User: The target is K structural protein, from Actinomycetes.

Target sequence: MDLQPITYSDSATVDRPWLASRHGVDTPLTITLFTEGTHYTPPTLGQPRSIMRAGIPLGRVTATNLYGPWDTAATDGRADFAGVLLTDVPFAPGSGRAGAALLWHGLIAAAHVPGGLDPSAITTSTAQIHFV

Starting antibody Fv, with heavy chain (HC) and light chain (LC) each numbered sequentially: VH: QVQLVQSGAEVKKPGSSVKVSCKASGYTFTEHSMHWVRQAPGQGLEWIGWINPYKGETEYNEKFKGKATITADESTNTAYMELSSLRSEDTAVYYCARGGEFDTALYWGQGTLVTVSS VL: DIQMTQSPSTLSASVGDRVTITCRSSQSLSSYYNGDKLEWYQQKPGKAPKLLIYKASNLESGVPARFSGSGSGTEFTLTISSLQPDDFATYYCFQSYNKRYTFGQGTKVEVK

Here is the predicted structure of the unmutated complex.
Amino acid sequence: MDLQPITYSDSATVDRPWLASRHGVDTPLTITLFTEGTHYTPPTLGQPRSIMRAGIPLGRVTATNLYGPWDTAATDGRADFAGVLLTDVPFAPGSGRAGAALLWHGLIAAAHVPGGLDPSAITTSTAQIHFV
Amino acid sequence: QVQLVQSGAEVKKPGSSVKVSCKASGYTFTEHSMHWVRQAPGQGLEWIGWINPYKGETEYNEKFKGKATITADESTNTAYMELSSLRSEDTAVYYCARGGEFDTALYWGQGTLVTVSS
Amino acid sequence: DIQMTQSPSTLSASVGDRVTITCRSSQSLSSYYNGDKLEWYQQKPGKAPKLLIYKASNLESGVPARFSGSGSGTEFTLTISSLQPDDFATYYCFQSYNKRYTFGQGTKVEVK
Repeated sequence: MDLQPITYSDSATVDRPWLASRHGVDTPLTITLFTEGTHYTPPTLGQPRSIMRAGIPLGRVTATNLYGPWDTAATDGRADFAGVLLTDVPFAPGSGRAGAALLWHGLIAAAHVPGGLDPSAITTSTAQIHFV
Repeated sequence: QVQLVQSGAEVKKPGSSVKVSCKASGYTFTEHSMHWVRQAPGQGLEWIGWINPYKGETEYNEKFKGKATITADESTNTAYMELSSLRSEDTAVYYCARGGEFDTALYWGQGTLVTVSS
Repeated sequence: DIQMTQSPSTLSASVGDRVTITCRSSQSLSSYYNGDKLEWYQQKPGKAPKLLIYKASNLESGVPARFSGSGSGTEFTLTISSLQPDDFATYYCFQSYNKRYTFGQGTKVEVK
């Protein structure tokens, strides 16, 4: 029996090409992003609001339990890969914090993660994610 | 108002050890890493290591492994750097610096001169 | 460890000059989601370093607009558009791309 999972189903990946299956999508972890800092800029077309794009890898600040972009150089705990942002989160400059959903398990197409991701750069992880 | 106040200058003999302190105020001590930086007389800046005071995670420049030990005391908001087996080449000004948002070194202590002389 | 090489080591200049300092890294400093992890510091004798530029090109609050940073990947430039008397100092680049940070060897800008 040759069962192929719908890990990259068109219905699951049309808006989120990095999402290789719907596994984990209905059980995300509710998190709080920190939005402070001028160092936090996705590629933009000159828009006044910052947007954290779905699919961006996240790490957790251990002292505060806030989440932000995964950063292999971070000394605050964000060097540990925690998962990816499930949906786009727009925020105003100076808002400080925003609610979000973390995809912490599932299948991800690494090449389609915003900015591209080499999974070999992930040396420590708290997520249960397979990269394809 | 973030302040980092370091202990005073030290004069030490070769073979001894020194422990430099850095007392932090004006922020939540455990939320930011603390870095140590060395500058020998007439020389450039040299990163020694950092500590995350939350649970005590550290990282060191390979040159200073076995030479420097970085610790933090949450109850006094104080970071420490101990240098062992001092040699004349260890004569330098030692700075502590707090990581800013996302680890920029925005706030610096005043520096501590450690002189090693025979 | 990432090697950081500055040039020149010493630079003689006059007030009003345009000053350019370069920094090369032994590997790319472009992070996945946090920009280019390169900073520029200014240090005057007897004082702690002062942050000028972060993420290669972002001017720290309170730093004069005559300072600017450019470059990406492995090659970066600090520019002072019109040198002022207060700008005679030593400048360091610094990588924060990984947990084992390193400084460049420094560039001393002195009076011609």

Reply: Every structure and outcome discussed here is a computed prediction, with no measured affinity behind it.

User: What happens with tryptophan in place of HC Tyr54 and isoleucine in place of LC Tyr33?

Reply: The variant ranks lower, so the parent sequence stays. HC Tyr54 in CDR-H2 rests against target Thr62 and Ala63, whereas tryptophan finds no lasting contact. LC Tyr33 in CDR-L1 packs against target Ile56, Pro57 and Trp70 and hydrogen-bonds to the Gly116 backbone. Isoleucine, shorter and nonpolar, reaches only target Ile56 and Pro69. Either loss could account for the decline.

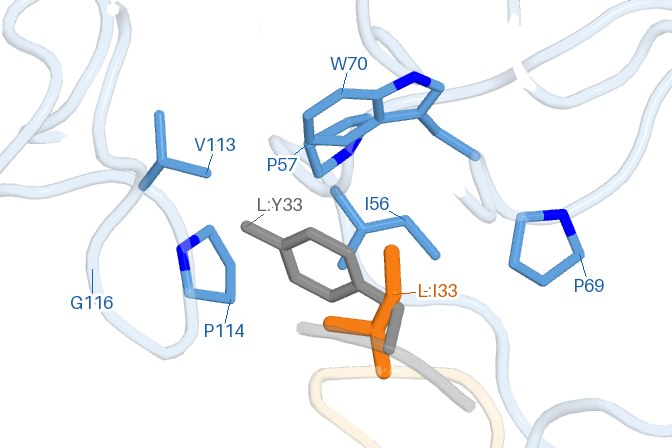
Isoleucine in place of LC Tyr33 near target Ile56, Pro57 and Trp70, with the old side chain gray, the new one orange and target residues blue. Only one of the repeated predictions is pictured each time, with dashes for its possible hydrogen bonds; the text counts only contacts that most of the models share.

User: How about phenylalanine in place of LC Tyr33 and tyrosine in place of LC Ser96?

Reply: The modelled interaction gets much weaker, and both are dropped. No reliable binding arrangement emerges. Phenylalanine keeps the ring but lacks the hydroxyl that presumably bonds to the target Gly116 backbone. LC Ser96 in CDR-L3 only grazes target Ala73, and tyrosine adds considerable bulk there. The two effects cannot be separated.

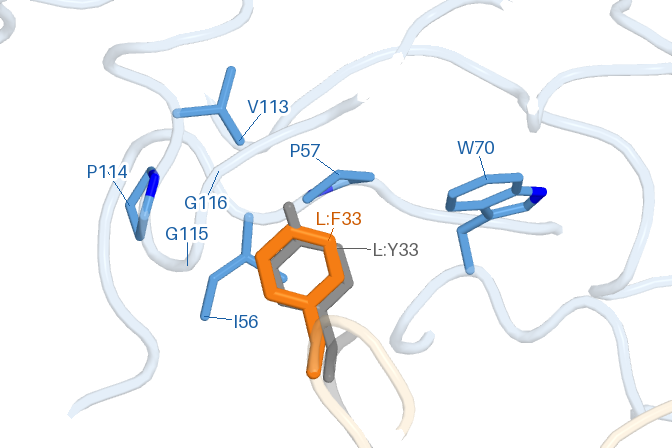
Phenylalanine in place of LC Tyr33, with target Ile56, Pro57, Trp70 and Gly116.

User: And glutamine in place of both HC Ser33 and LC Asn34?

Reply: This ranks far below the parent sequence, which is retained. HC Ser33 in CDR-H1 packs and hydrogen-bonds with target Thr75. LC Asn34 in CDR-L1 bonds to the target Trp70 backbone and lies against Asp71. Glutamine's longer reach may misplace these polar groups, though the variant's position on the target is too uncertain to tell.

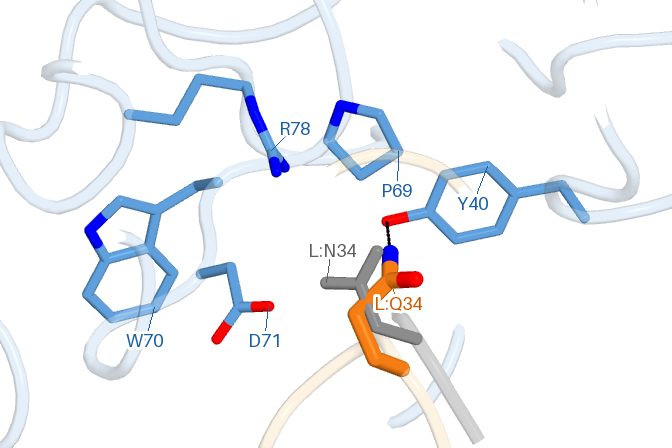
Glutamine in place of LC Asn34, with target Pro69, Trp70 and Asp71.

User: What about valine in place of LC Lys37 and phenylalanine in place of LC Tyr97?

Reply: The pair is predicted to weaken binding sharply and is not kept. LC Lys37 in CDR-L1 forms a salt bridge with target Asp71, which uncharged valine cannot do. LC Tyr97 in CDR-L3 merely brushes target Thr72 and Ala73. Losing the charge pair is the likelier cause, but there is no dependable model of the complex to confirm it.

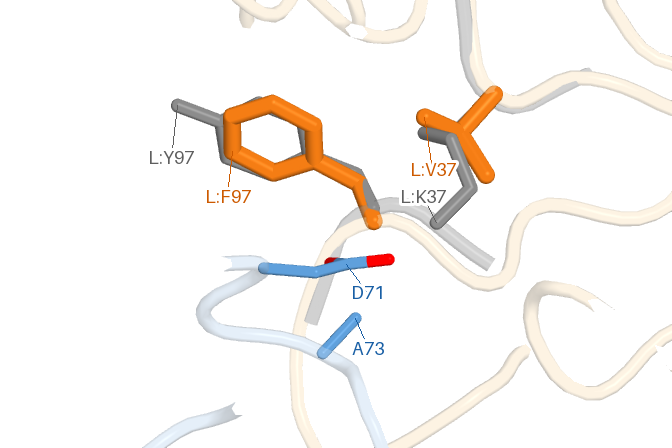
Valine in place of LC Lys37 and phenylalanine in place of LC Tyr97, overlaid on the earlier design's pose beside target Asp71 and Ala73.

User: What comes of histidine in place of LC Asn34 and arginine in place of LC Tyr101?

Reply: The modelled interaction gets stronger, and this variant becomes the parent sequence. Histidine preserves asparagine's contacts with target Trp70 and Asp71 and adds packing against Pro69. In CDR-L3, arginine bonds to the target Ala73 backbone just as tyrosine does. The flat histidine ring meeting proline is a plausible source of the gain, although arginine may contribute.

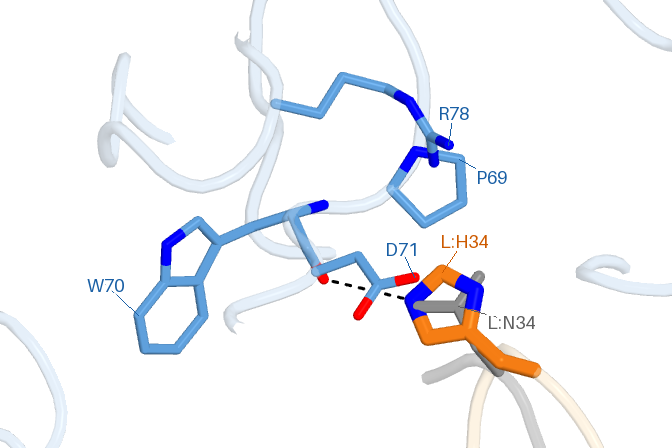
Histidine in place of LC Asn34, with target Pro69, Trp70 and Asp71.

User: What about arginine in place of LC Tyr33 and glycine in place of LC Arg101?

Reply: The variant ranks much lower and is set aside. In the current parent sequence, LC Tyr33 lies against target Ile56, Pro57 and Pro69 and bonds to the Pro114 backbone. Arginine would bring a charge to that nonpolar patch, while glycine removes the side chain reaching toward target Ala73. Either could explain why no convincing complex is predicted.

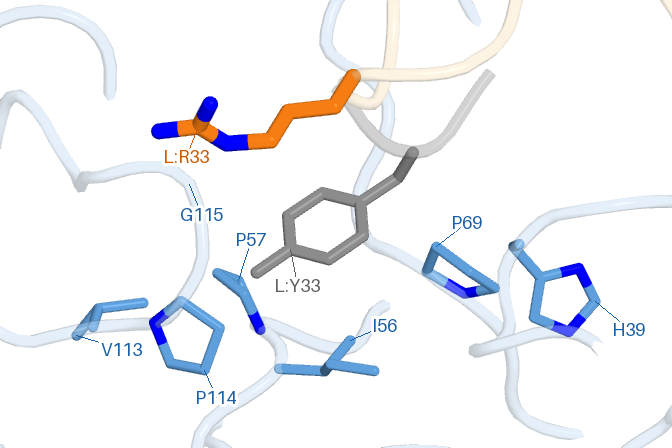
Arginine in place of LC Tyr33, overlaid on the earlier design's pose near target Ile56, Pro57, Pro69 and Pro114.

User: How does it go with tyrosine in place of HC Trp50 and arginine in place of LC Lys55?

Reply: Predicted binding weakens, leaving the parent sequence unchanged. Tyrosine in CDR-H2 still packs against target Thr75, as tryptophan does, but HC Ser33 loses its own packing there. In CDR-L2, lysine's faint contact with target Thr38 disappears with arginine. These small changes only partly explain the result.

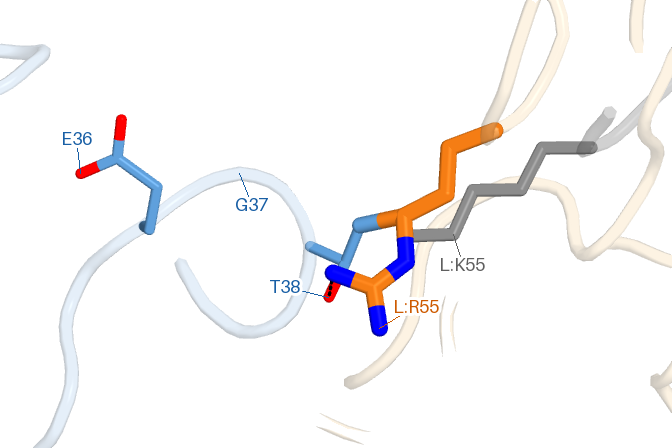
Arginine in place of LC Lys55, with target Glu36, Gly37 and Thr38.

User: And tyrosine in place of HC Phe102, with lysine in place of LC Arg101?

Reply: This ranks lower, so neither carries forward. The CDR-H3 ring shifts from target Gly37 to Thr38, and lysine keeps the bond to the target Ala73 backbone. Elsewhere, LC Tyr33 loses touch with target Pro69, suggesting that even conservative substitutions can disturb the fit of another loop.

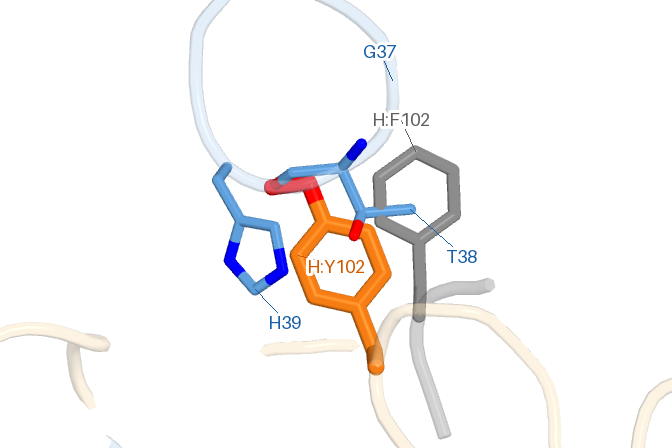
Tyrosine in place of HC Phe102, with target Gly37, Thr38 and His39.

User: What happens with methionine in place of HC Phe102 and phenylalanine in place of LC His34?

Reply: Together they are predicted to strengthen binding, and both join the parent sequence. Where HC Phe102 meets only target Gly37, methionine packs against target Phe34, Tyr40 and Arg78, perhaps because its flexible chain fits where a rigid ring cannot. LC Phe34 keeps the packing on target Pro69 and Asp71 but gives up the Trp70 backbone bond, so that bond appears dispensable.

Elsewhere, LC Tyr33 gains target Pro43, while LC Tyr54 packs against target His39 and LC Glu60 hydrogen-bonds to it. HC Asp103 also no longer sits near the like-charged target Asp71. Neither substitution can be credited alone.

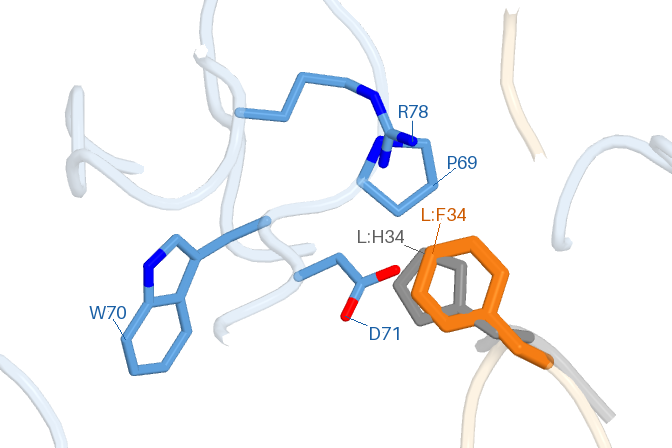
Phenylalanine in place of LC His34, with target Pro69, Trp70 and Asp71.

User: What about arginine in place of HC Glu31 and asparagine in place of HC Asp103?

Reply: The modelled interaction gets weaker, and the parent sequence stands. Arginine in CDR-H1 touches target Thr64 just as glutamate does, while asparagine in CDR-H3 loses aspartate's marginal contact with target Thr38. Target His39 trades LC Tyr54 and Glu60 for packing with HC Glu101 and Met102, and HC Lys55 comes close to target Arg60. The lost hydrogen bond and this meeting of positive charges may both cost something.

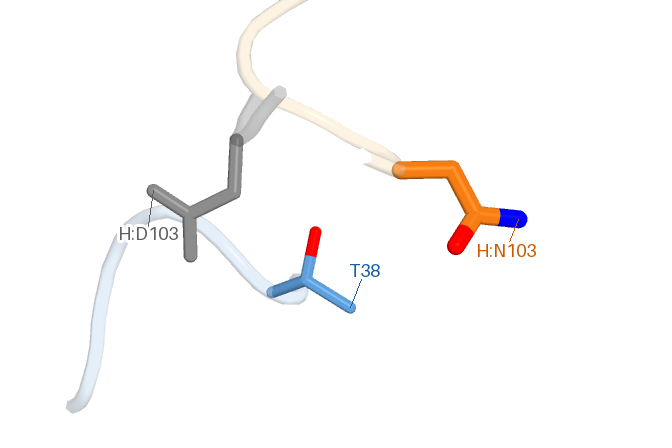
Asparagine in place of HC Asp103 near target Thr38, with the old binder overlaid on the new pose.

User: How about aspartate in place of LC Tyr54 and arginine in place of LC Ser96?

Reply: That variant ranks lower and is discarded. LC Tyr54, a framework residue, packs against target His39, a contact the small aspartate cannot sustain. Arginine, like serine, only skims target Ala73. LC Glu60 also loses its bond to target His39, HC Met102 loses target Tyr40, and LC Tyr33 loses target Pro43. The tyrosine ring may help steady this whole stretch of target loop.

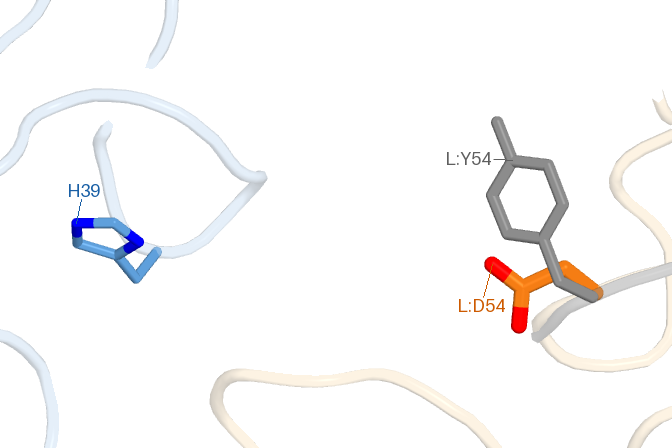
Aspartate in place of LC Tyr54, beside target His39.

User: And tyrosine in place of HC Glu31, with glutamate in place of HC Gly99?

Reply: The variant ranks higher and becomes the parent sequence. Tyrosine's broad ring covers target Ala63 as well as Thr64. HC Gly99 in CDR-H3 has no lasting contact, whereas glutamate packs against target Thr75 and hydrogen-bonds to it, a natural pairing of carboxylate and hydroxyl. HC Ser33 adds a bond to the target Thr75 backbone, and HC Asp103 gains one to target His39. Both substitutions add contacts, so both may help.

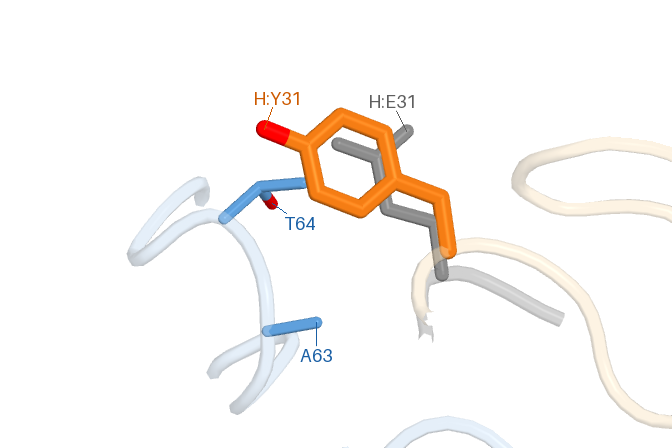
Tyrosine in place of HC Glu31, with target Ala63 and Thr64.

User: What about tyrosine in place of HC Trp50 and histidine in place of LC Tyr32?

Reply: The modelled interaction is essentially unchanged, and the parent sequence is kept. Tyrosine again holds the contact with target Thr75 while HC Ser33 loses its packing there. LC Tyr32 in CDR-L1 rests on target Pro114 and Gly115; histidine gives up Pro114 but adds a bond to the Gly115 backbone. The gains and losses may simply cancel.

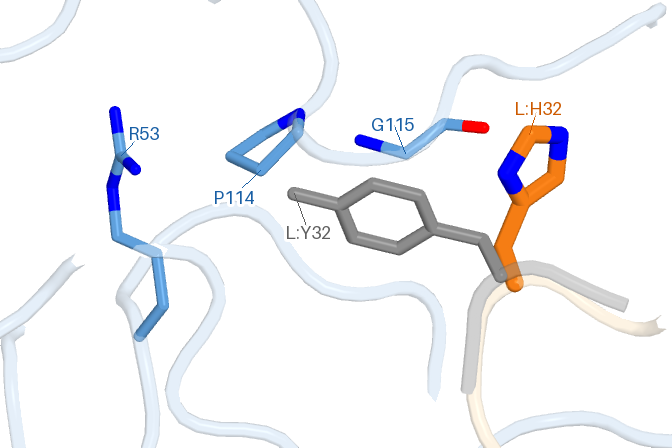
Histidine in place of LC Tyr32, with target Pro114 and Gly115.

User: What comes of asparagine in place of HC Ser33 and glycine in place of HC Ala105?

Reply: Predicted binding is far weaker, so both are left out. The variant has no trustworthy placement on the target. HC Ser33 bonds to both the side chain and backbone of target Thr75, and asparagine, like glutamine earlier, may be too large there. HC Ala105 hardly meets target His39, but glycine could loosen CDR-H3, so the cause remains uncertain.

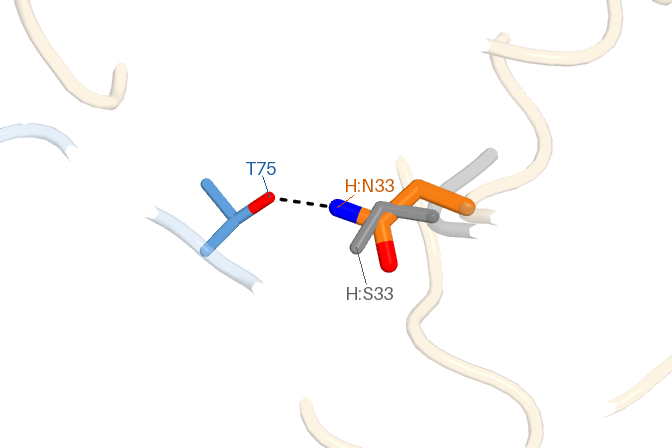
Asparagine in place of HC Ser33, beside target Thr75.

User: And lysine in place of HC Met102, with phenylalanine in place of LC Lys99?

Reply: This ranks far lower, and the parent sequence remains. HC Met102 nestles among target Phe34, Tyr40, Gly68 and Arg78, where lysine would put a positive charge in largely nonpolar surroundings next to an arginine. Phenylalanine replaces a flexible CDR-L3 side chain on target Ala73 with a rigid ring. The complex is too uncertain to show which matters more.

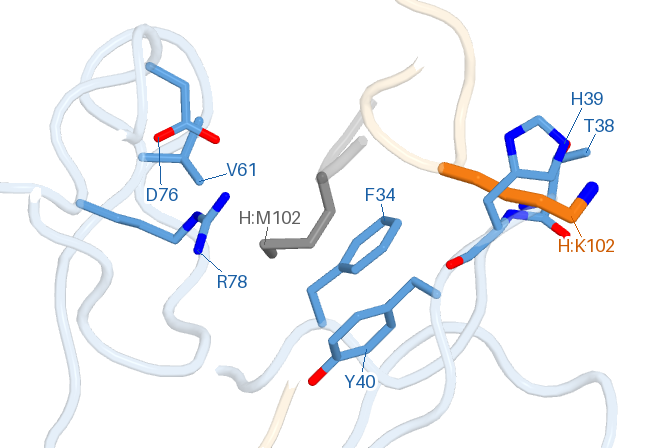
Lysine in place of HC Met102, overlaid on the earlier design's pose among target Phe34, Tyr40 and Arg78.

User: Which design is best overall?

Reply: The best carries HC Tyr31, Glu99 and Met102 with LC Phe34 and Arg101. It ranks far above the starting antibody, and its interface is predicted with confidence.

Final sequence: VH: QVQLVQSGAEVKKPGSSVKVSCKASGYTFTYHSMHWVRQAPGQGLEWIGWINPYKGETEYNEKFKGKATITADESTNTAYMELSSLRSEDTAVYYCAREGEMDTALYWGQGTLVTVSS VL: DIQMTQSPSTLSASVGDRVTITCRSSQSLSSYYFGDKLEWYQQKPGKAPKLLIYKASNLESGVPARFSGSGSGTEFTLTISSLQPDDFATYYCFQSYNKRRTFGQGTKVEVK

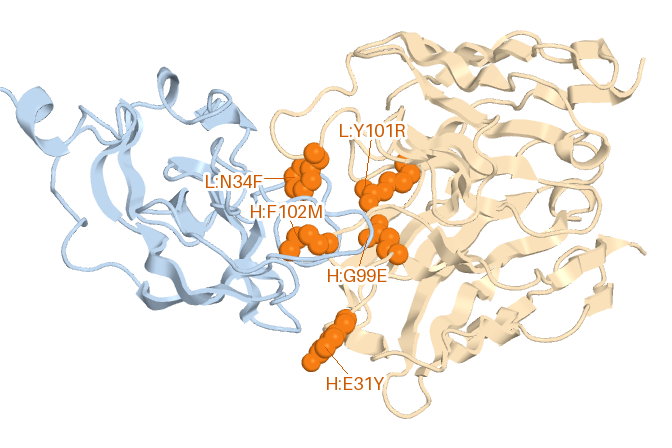
The whole final complex, with the target pale blue, the binder pale orange and side chains that differ from the start as orange spheres.

User: What does this target want from a binder?

Reply: The predictions favor close packing and hydrogen bonds around target Thr75, supplied by a small HC Ser33, by HC Asn52 and Glu99, and by the ring of HC Trp50. They favor tyrosines at HC 31 and 54 over target Thr62 to Thr64, and flexible, uncharged methionine at HC 102 against target Phe34, Tyr40 and Arg78.

On the LC, they favor Tyr33, with a ring for the target's Ile56 and proline patch and a hydroxyl for nearby backbone. A ring at LC 34 suits target Pro69, LC Lys37 pairs with target Asp71, and LC Lys99 and Arg101 engage target Ala73. Target His39 takes packing from LC Tyr54 and hydrogen bonds from LC Lys55, LC Glu60 and HC Asp103.

They disfavor variants that replace LC Tyr33, enlarge HC Ser33, remove the LC Lys37 charge or the LC Tyr54 ring, or put a positive charge at HC 102. Because every substitution comes paired with another, each single-position preference remains an inference.